Q: The target is the bacterial transcriptional regulatory protein AlgQ, and the binder is a nanobody.
Target sequence: MHTLLIDDQVHSKALPDLITKLLTARQHSLILFQKLAALQQPSAPAAPVPHLLQRFRQTLVDYMALGLFEVFQALEDQPTDSPYRRARDLAQRGYARIARTTQAALAFHDRYDGDLSKVELAELSADLSQLGEQLAERIELEDRIVAAVRKSCDAIAA
Starting binder: QVQLQESGGGLVQPGGSLRLSCSASGSLSDFYDVGWYRQALGKQRELVANIYRGGKIYYIDSVKGRFTISRDNAKNMVYLQMNSLKPEDTAVYFCNALKRSGGGSSSIYQYWGQGTQVTVSS

Modelled complex:
Amino acid sequence: MHTLLIDDQVHSKALPDLITKLLTARQHSLILFQKLAALQQPSAPAAPVPHLLQRFRQTLVDYMALGLFEVFQALEDQPTDSPYRRARDLAQRGYARIARTTQAALAFHDRYDGDLSKVELAELSADLSQLGEQLAERIELEDRIVAAVRKSCDAIAA
Amino acid sequence: QVQLQESGGGLVQPGGSLRLSCSASGSLSDFYDVGWYRQALGKQRELVANIYRGGKIYYIDSVKGRFTISRDNAKNMVYLQMNSLKPEDTAVYFCNALKRSGGGSSSIYQYWGQGTQVTVSS
């Protein structure tokens, strides 16, 4: 056993803390996504928004990294008889969705890595719509995992 | 910085076998994920198999029992042995590697090869 569930390890990150970090990063990304999507409406001011897009690209990748390298990693590291085994099993069964939605986010980030002053609004609108579908699939899985972690935490505390 | 190059694609009959290879110009042992994606004509690229954190292996259901992923870190090679090939396996196969970044402008770096065509046709 390489990881204890409750421990005074200085560098250990408990799953509830990692979930909180993930949901915070998710909220920041979704706020910026919604702002960008609102600018795609016909009545919105016709202006490129390089700063907002750059902030979104950065927060999106940070959100993906927290999921991939921290939350899902911590779940994969759970021992066979862990109280968190249900959440681990959900993440394992959902690995293809995690991979696909991560790739969609990275593809979006990489597509807009150039001169953002030249972004075409119609292309951005289409890319945001496709990304939004992928984020919804990611979030649906994440919410099931979060619920399983919280249920395990309640059982441990009792 | 890291360059990936696939080889081993080709034309085979249904039920045939192919072995794909991916060579890396840098150390693959430094990466979180290494593996294979495929893209059929007119479709989105999809995961096929990955070796990830700690040597864990994932396959999509449609290839389990038929495909085997492996790597040789000393040679910086990733392999995909494909047996019992079906027409639905026809696609361009891409090698992919992900590296976690602790700094710089992105938290994740990814690398793709150029792709190698696999065609399964009678």
Every structure here is modelled, and every effect on binding comes from a computed score of the interface, not from an experiment. Trial 1 is R53S, in CDR2 of the binder. What consequence does this mutation have for binding to the target?

A: Binding is predicted to become stronger, so R53S is carried forward and becomes the parent. In the starting design, the binder's R53 lies against the target's Q73 and forms a salt bridge with the target's D77. S53 is short and uncharged: it keeps only a slight touch on Q73 and gives up the salt bridge. The binder's Y37 also loses its packing on the target's Q103. These contacts don't explain the gain, since all the listed changes are losses.

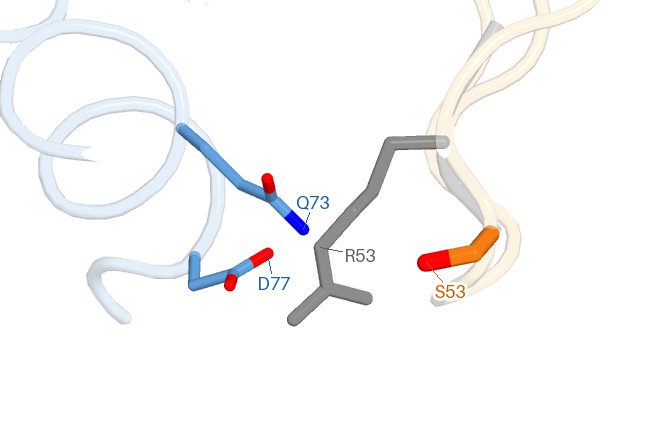
R53S on the binder, with the old side chain in gray, the new one in orange, and the target's Q73 and D77 in blue. Only one of the repeated predictions is pictured each time, with dashes for its possible hydrogen bonds; the text follows the consensus of the predictions, so the two can differ.

Q: Trial 2 is R100H, in CDR3. How should this variant be ranked against the parent?

A: Far below it, by prediction, so the parent stays as it was. The binder's R100 packs on the target's F69 and E70 and forms a salt bridge with E70. With H100, the modelling doesn't settle on a pose it can trust, so there are no new contacts to read. A likely reason for the drop is charge: arginine is reliably positive and suits the acidic E70, while histidine is shorter and mostly neutral at ordinary pH.

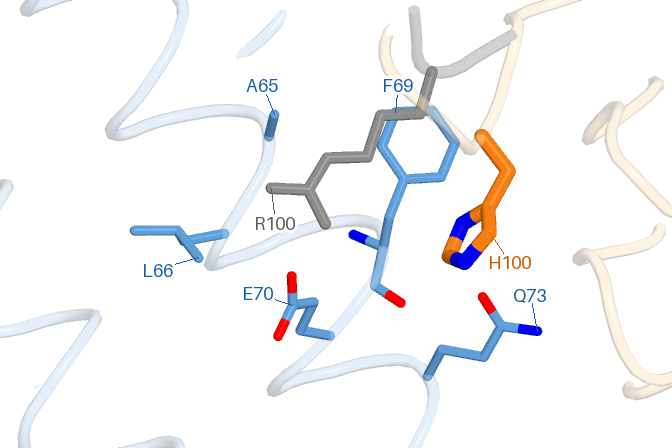
R100H laid onto the earlier design's pose, with the target's A65, L66, F69, E70 and Q73.

Q: Trial 3 is Y58F, in CDR2. Before it goes on the order sheet: does it hurt binding to the target?

A: No, it is predicted to be essentially neutral, and the parent is kept. The binder's Y58 packs on the target's Y95. F58 does the same and also reaches the target's A96, while Y37 elsewhere in the binder regains its packing on the target's Q103. The mutation removes only a hydroxyl and keeps the aromatic ring, which probably explains why so little changes.

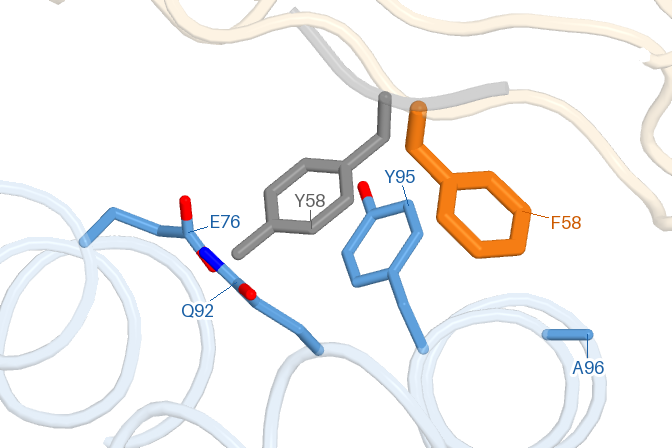
Y58F on the binder, beside the target's E76, Q92, Y95 and A96.

Q: Trial 4 is Q110N, in CDR3. What would you expect it to do to the strength of binding, if anything?

A: Probably strengthen it, according to the prediction, so Q110N joins R53S in the parent. The binder's Q110 hydrogen-bonds to the target's Q103 and packs on the target's L106. N110 has the same amide group on a shorter side chain, and it makes the same two contacts. The contact list therefore shows no reason for the gain. One possibility is that the shorter, less flexible side chain holds those contacts at a lower cost.

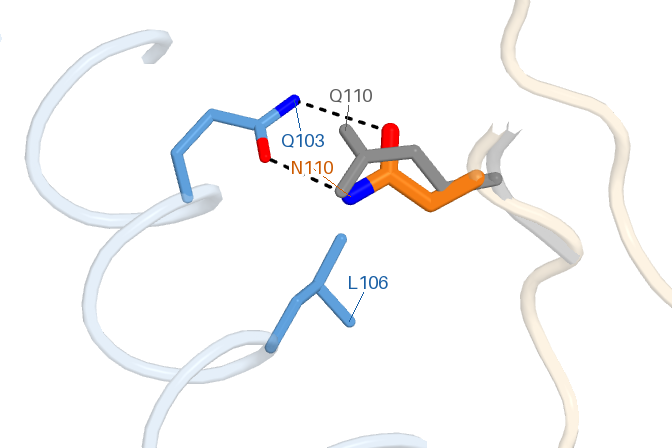
Q110N on the binder, beside the target's Q103 and L106.

Q: Trial 5 is S106T, also in CDR3. What consequence does it have for binding?

A: None to speak of: predicted binding is about unchanged, and the parent stays. The binder's S106 sits at the edge of the interface, only just touching the target's V61 and H109. T106 touches the same two residues just as lightly. Threonine keeps the hydroxyl and adds one methyl group, which seems to find nothing new to pack against.

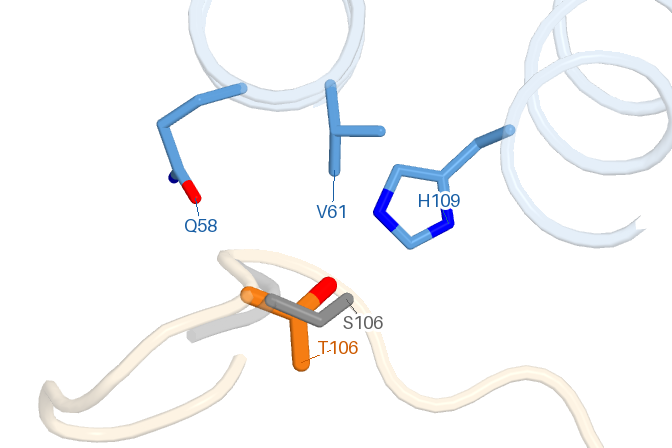
S106T on the binder, beside the target's Q58, V61 and H109.

Q: Trial 6 is L98F, in CDR3. Where does the variant rank against the parent?

A: Far below it in predicted binding, so L98 is kept. In the parent, the binder's L98 makes light contact with the target's L68, F69, Q103 and L106. F98 packs more firmly on L68 and F69, but its contacts with Q103 and L106 are no longer listed. Closer packing on two residues clearly doesn't rescue the design. The likely problem is size, with the bulkier ring fitting poorly where leucine fits well.

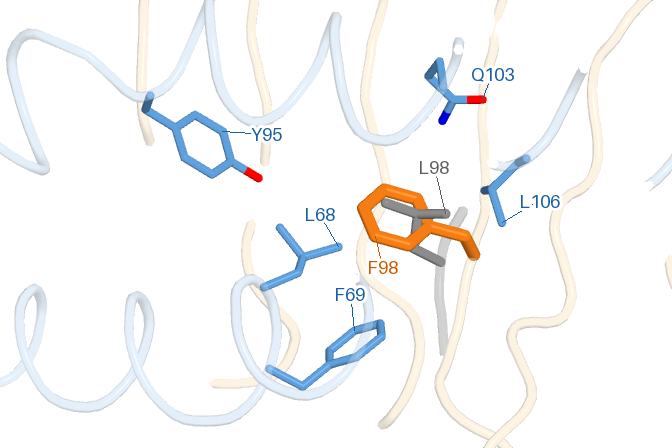
L98F on the binder, beside the target's L68, F69, Y95, Q103 and L106.

Q: Trial 7 is G54D, in CDR2. Does this one hurt binding to the target?

A: Yes, binding is predicted to suffer badly, and the parent is unchanged. The binder's G54 has no steady contact with the target. D54 gains a hydrogen bond to the target's Q54, but it also lies close to the target's D113, which carries the same negative charge. The whole binder settles in a different pose as well. Repulsion between the two acids is a plausible cause, and one new hydrogen bond evidently doesn't make up for it.

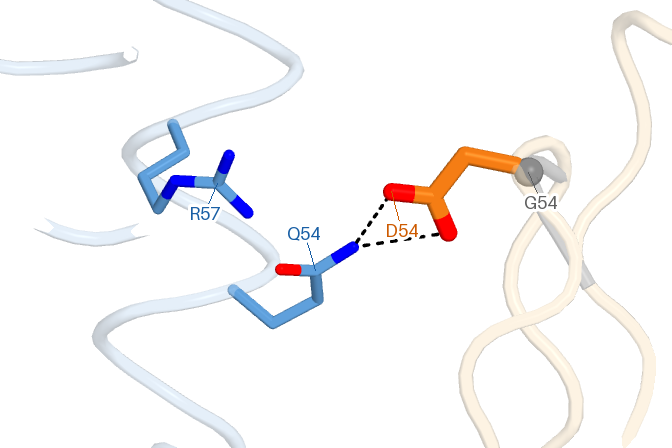
G54D, with the old binder laid onto the new pose, beside the target's Q54 and R57.

Q: Trial 8 pairs G54A in CDR2 with G104Y in CDR3. What would you expect the pair to do to the strength of binding?

A: Probably nothing: the prediction puts it about level with the parent, which stays. Neither glycine of the binder has a steady target contact. A54 brushes the target's Q73 and D77, and Y104 brushes the target's E70. Contacts this light would be expected to add little, even from a side chain as large as tyrosine. Because the two mutations were tried together, small opposing effects could be hidden.

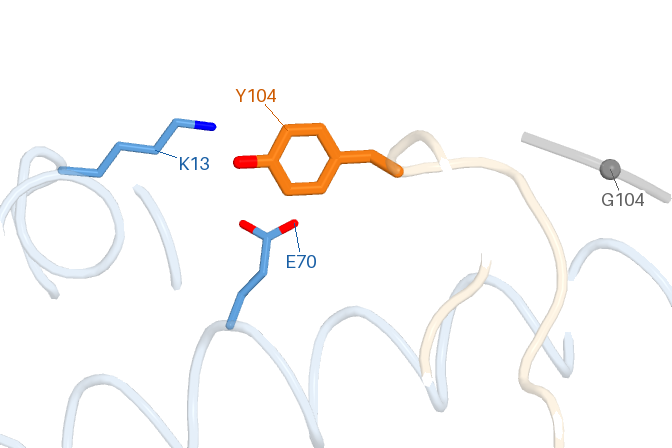
The G104Y part of the pair, with the old binder laid onto the new pose, beside the target's K13 and E70.

Q: Trial 9 pairs S105G with S107T, both in CDR3. What consequence does the pair have for binding?

A: Predicted binding is about unchanged, so neither mutation is taken up. The binder's S105 only grazes the target's Q58, and G105 drops even that. S107 hydrogen-bonds to the target's D62, whereas T107 loses that bond and just touches the target's V61. The bond to D62 therefore seems to contribute little to the predicted strength, although a pair can't settle the point for either residue alone.

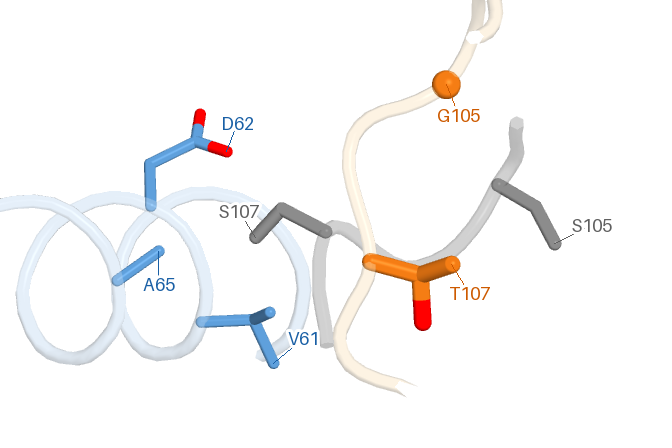
S105G + S107T on the binder, beside the target's V61, D62 and A65.

Q: Trial 10 is S107D, which tests that second position alone. How does it rank against the parent?

A: About level with it, by prediction, and the parent stays. The binder's D107 loses the hydrogen bond to the target's D62 and lightly touches V61 instead. Putting an acid near another acid should be unfavorable. Elsewhere, though, the binder's Y32 now packs on the target's F69, L47 packs on A96, and N96 hydrogen-bonds to Q103. Those gains may offset the local loss.

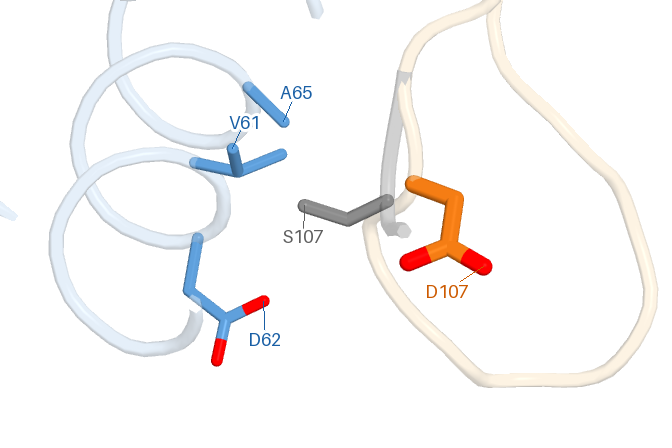
S107D on the binder, beside the target's V61, D62 and A65.

Q: Trial 11 returns to CDR2 with Y58L. Does it hurt binding to the target?

A: No, it is predicted to be roughly neutral, and the parent is kept. The binder's Y58 packs on the target's Y95, and so does L58, while the binder's L47 gains packing on the target's A96. Y58F in trial 3 kept the ring and lost the hydroxyl; Y58L loses both, with no clear penalty. What the position seems to need is a sizeable greasy surface against Y95, aromatic or not.

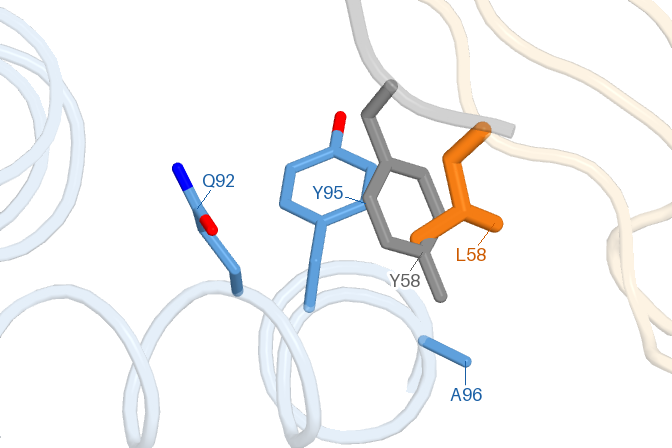
Y58L on the binder, beside the target's Q92, Y95 and A96.

Q: Trial 12 is K56R, in CDR2. What would you expect it to do to the strength of binding?

A: Probably strengthen it, so the prediction carries K56R forward with R53S and Q110N. The binder's K56 hydrogen-bonds to the backbone of the target's E76. R56 keeps the positive charge but only skims the target's E76 and Q92, so its own contacts look poorer. The pose shifts, however: the binder's Y32 now packs on the target's L68 and F69, and D33 hydrogen-bonds to the target's Y95. The gain may come from those new contacts rather than from R56 itself.

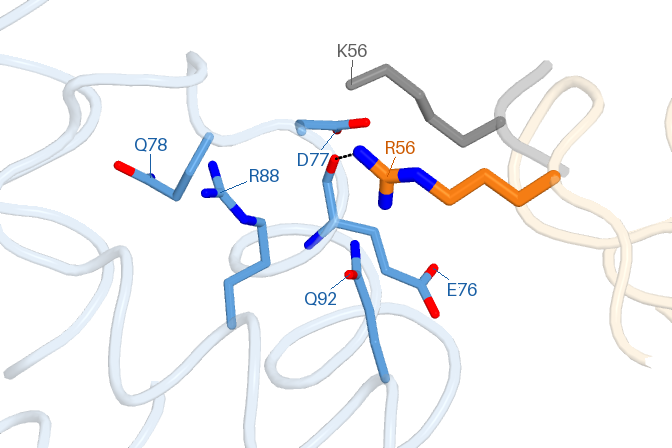
K56R on the binder, beside the target's E76, D77, Q78, R88 and Q92.

Q: Trial 13 pairs D33L in CDR1 with R100H in CDR3. What consequence does the pair have for binding?

A: Predicted binding stays about the same, and the parent is kept. The binder's D33 gives up its hydrogen bond to the target's Y95, and L33 packs on the target's L68 and F69 instead. H100 loses the salt bridge with the target's E70 but packs on A65 and F69. The pose shifts too: the binder's Y52 gains contacts with the target's Q73 and Y95, while Y32 loses L68, and S53 loses Q73 and E76. Gains and losses seem to balance, and the pair alone can't say which mutation does what.

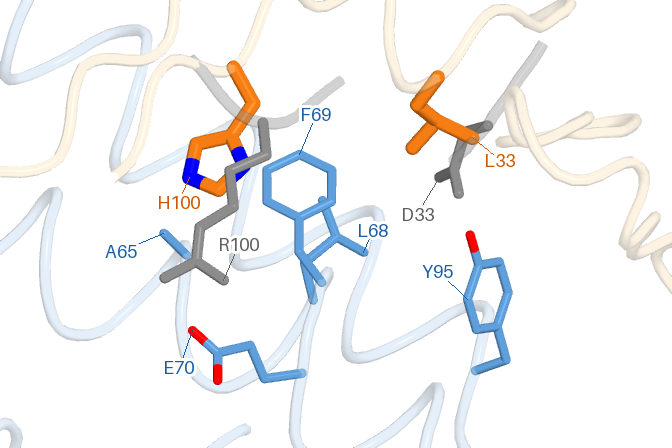
D33L + R100H on the binder, beside the target's A65, L68, F69, E70 and Y95.

Q: Trial 14 is R100H alone, on the same parent. How does it rank?

A: Below the parent in predicted binding, so R100 stays. H100 again packs on the target's A65 and F69 without the salt bridge to E70. The binder also loses Y32's packing on L68 and F69, and D33's hydrogen bond to Y95. R100H has now been predicted to weaken two different parents. Since it was about level when paired with D33L, L33 probably compensates for some of the loss, perhaps through its greasy contact with L68 and F69.

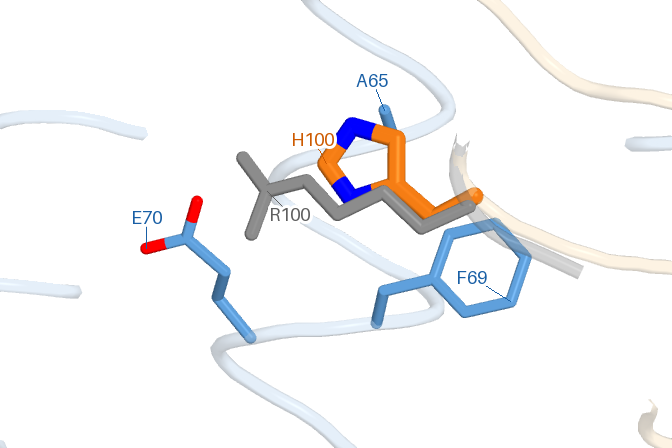
R100H on the binder, beside the target's A65, F69 and E70.

Q: Trial 15 is S53A, in CDR2. Does it hurt binding to the target?

A: Yes, binding is predicted to suffer, and S53 is kept. In this parent, the binder's S53 hydrogen-bonds to the target's Q73 and packs on the target's E76. A53 has no steady contact with the target. Alanine is about as small as serine but has no hydroxyl, so the lost hydrogen bond is the likeliest reason.

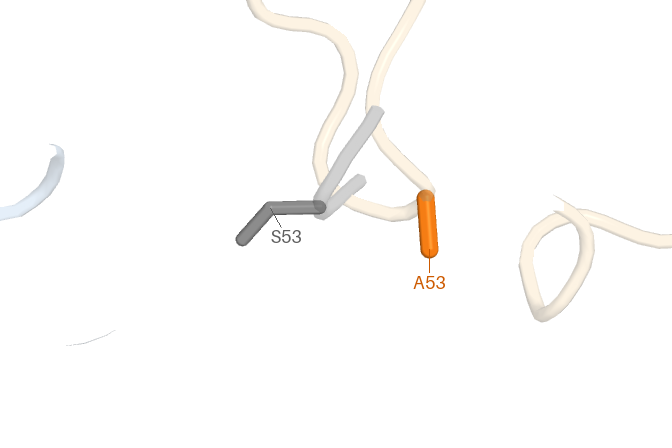
S53A, with the old binder laid onto the new pose; no target residue is close enough to be drawn.

Q: Trial 16 pairs Y32T with D33L, both in CDR1. What would you expect the pair to do to the strength of binding?

A: Probably strengthen it, by prediction, so both mutations are carried forward. The binder's Y32 packs on the target's L68, F69 and Q73, while T32 keeps only F69. D33 trades its hydrogen bond to Y95 for L33's packing on L68 and F69. The binder's Y52 gains a hydrogen bond to the backbone of L68, another to Q73, and packing on F69. S53 loses its contacts with Q73 and E76, and Y58 loses A96. A greasy residue facing L68 and F69 plausibly helps, but the pair doesn't separate L33 from T32.

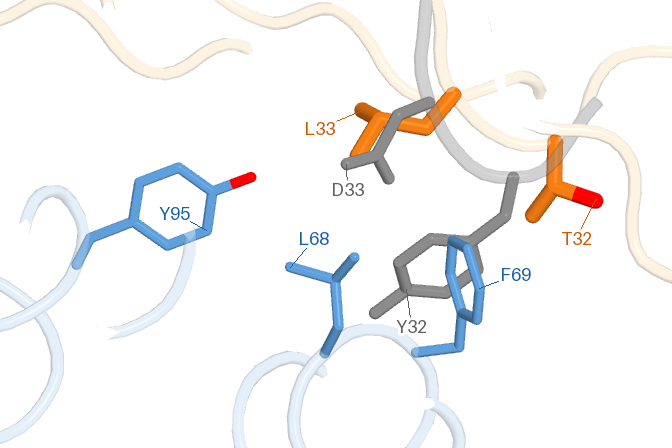
Y32T + D33L, with the old binder laid onto the new pose, beside the target's L68, F69 and Y95.

Q: Trial 17 pairs L33M in CDR1 with L98E in CDR3. What consequence does the pair have for binding?

A: Binding is predicted to become far weaker, and the parent stays. The binder's L33 packs on the target's L68 and F69, and L98 packs on F69 and L106. With both changed, the modelling gives no trustworthy pose, so no replacement contacts can be described. L98E is the likelier culprit, because it puts a negative charge among greasy side chains, whereas methionine is still greasy. The pair can't prove that.

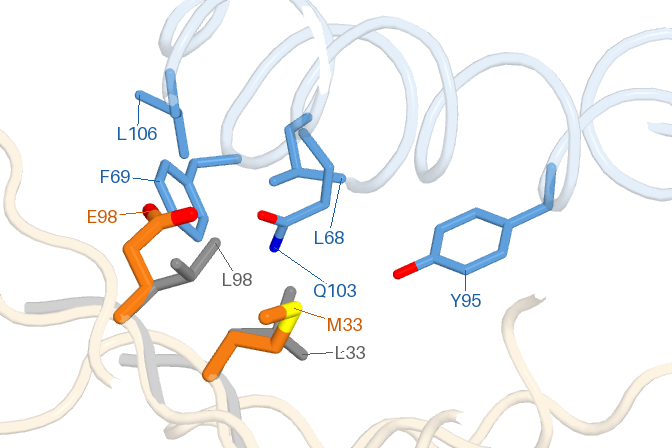
L33M + L98E laid onto the earlier design's pose, with the target's L68, F69, Y95, Q103 and L106.

Q: That was the last trial. Which design is the overall best?

A: The parent left by trial 16, which carries Y32T, D33L, R53S, K56R and Q110N. It is predicted to bind far better than the starting design, and its modelled interface is confident. R56 now hydrogen-bonds to the target's Q73 and forms a salt bridge with D77, the acid that R53 held at the start.
Final binder: QVQLQESGGGLVQPGGSLRLSCSASGSLSDFTLVGWYRQALGKQRELVANIYSGGRIYYIDSVKGRFTISRDNAKNMVYLQMNSLKPEDTAVYFCNALKRSGGGSSSIYNYWGQGTQVTVSS

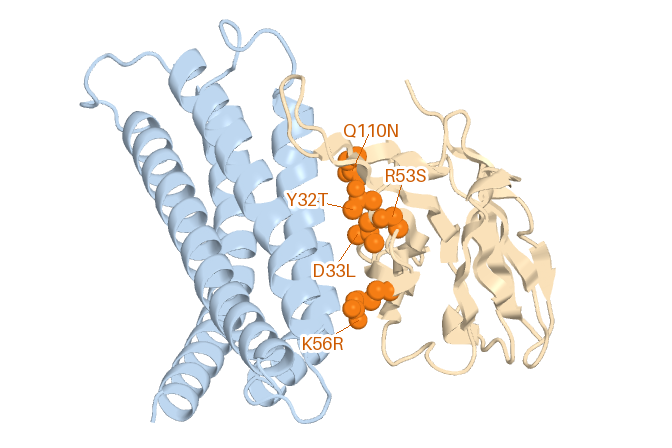
The whole final complex, with the target in pale blue, the binder in pale orange, and the side chains that differ from the start as orange spheres.

Q: What does this target want from a binder?

A: The predictions favor a greasy center with charged and polar contacts around it. The center is the target's L68, F69 and L106, met by the binder's L33 and L98, with I108 packing on F69, L106 and neighboring V61 and A65. Position 98 favors leucine: phenylalanine does far worse, and glutamate fails in a pair. Leucine at 33 looks favorable, though it was only ever tried alongside other mutations.

Around that center, position 100 favors arginine, which pairs with the target's E70; histidine alone loses both times. Position 56 favors arginine over lysine, and in the final model it reaches the target's D77. Position 53 favors a small polar serine over both arginine and alanine, although in the final model it no longer has a listed contact. Position 110 favors asparagine, which holds the target's Q103 and L106.

Some positions are forgiving. Position 58 accepts tyrosine, phenylalanine or leucine against the target's Y95, at least in the earlier parent where they were tried. Positions 106 and 107 tolerate the changes made there, even with the hydrogen bond to D62 gone.

The main things to avoid are an acid at position 54, near the target's D113, and extra bulk or charge at position 98. More contacts don't guarantee a better prediction: L98F packs more firmly and does far worse, while R53S gives up a salt bridge and does better.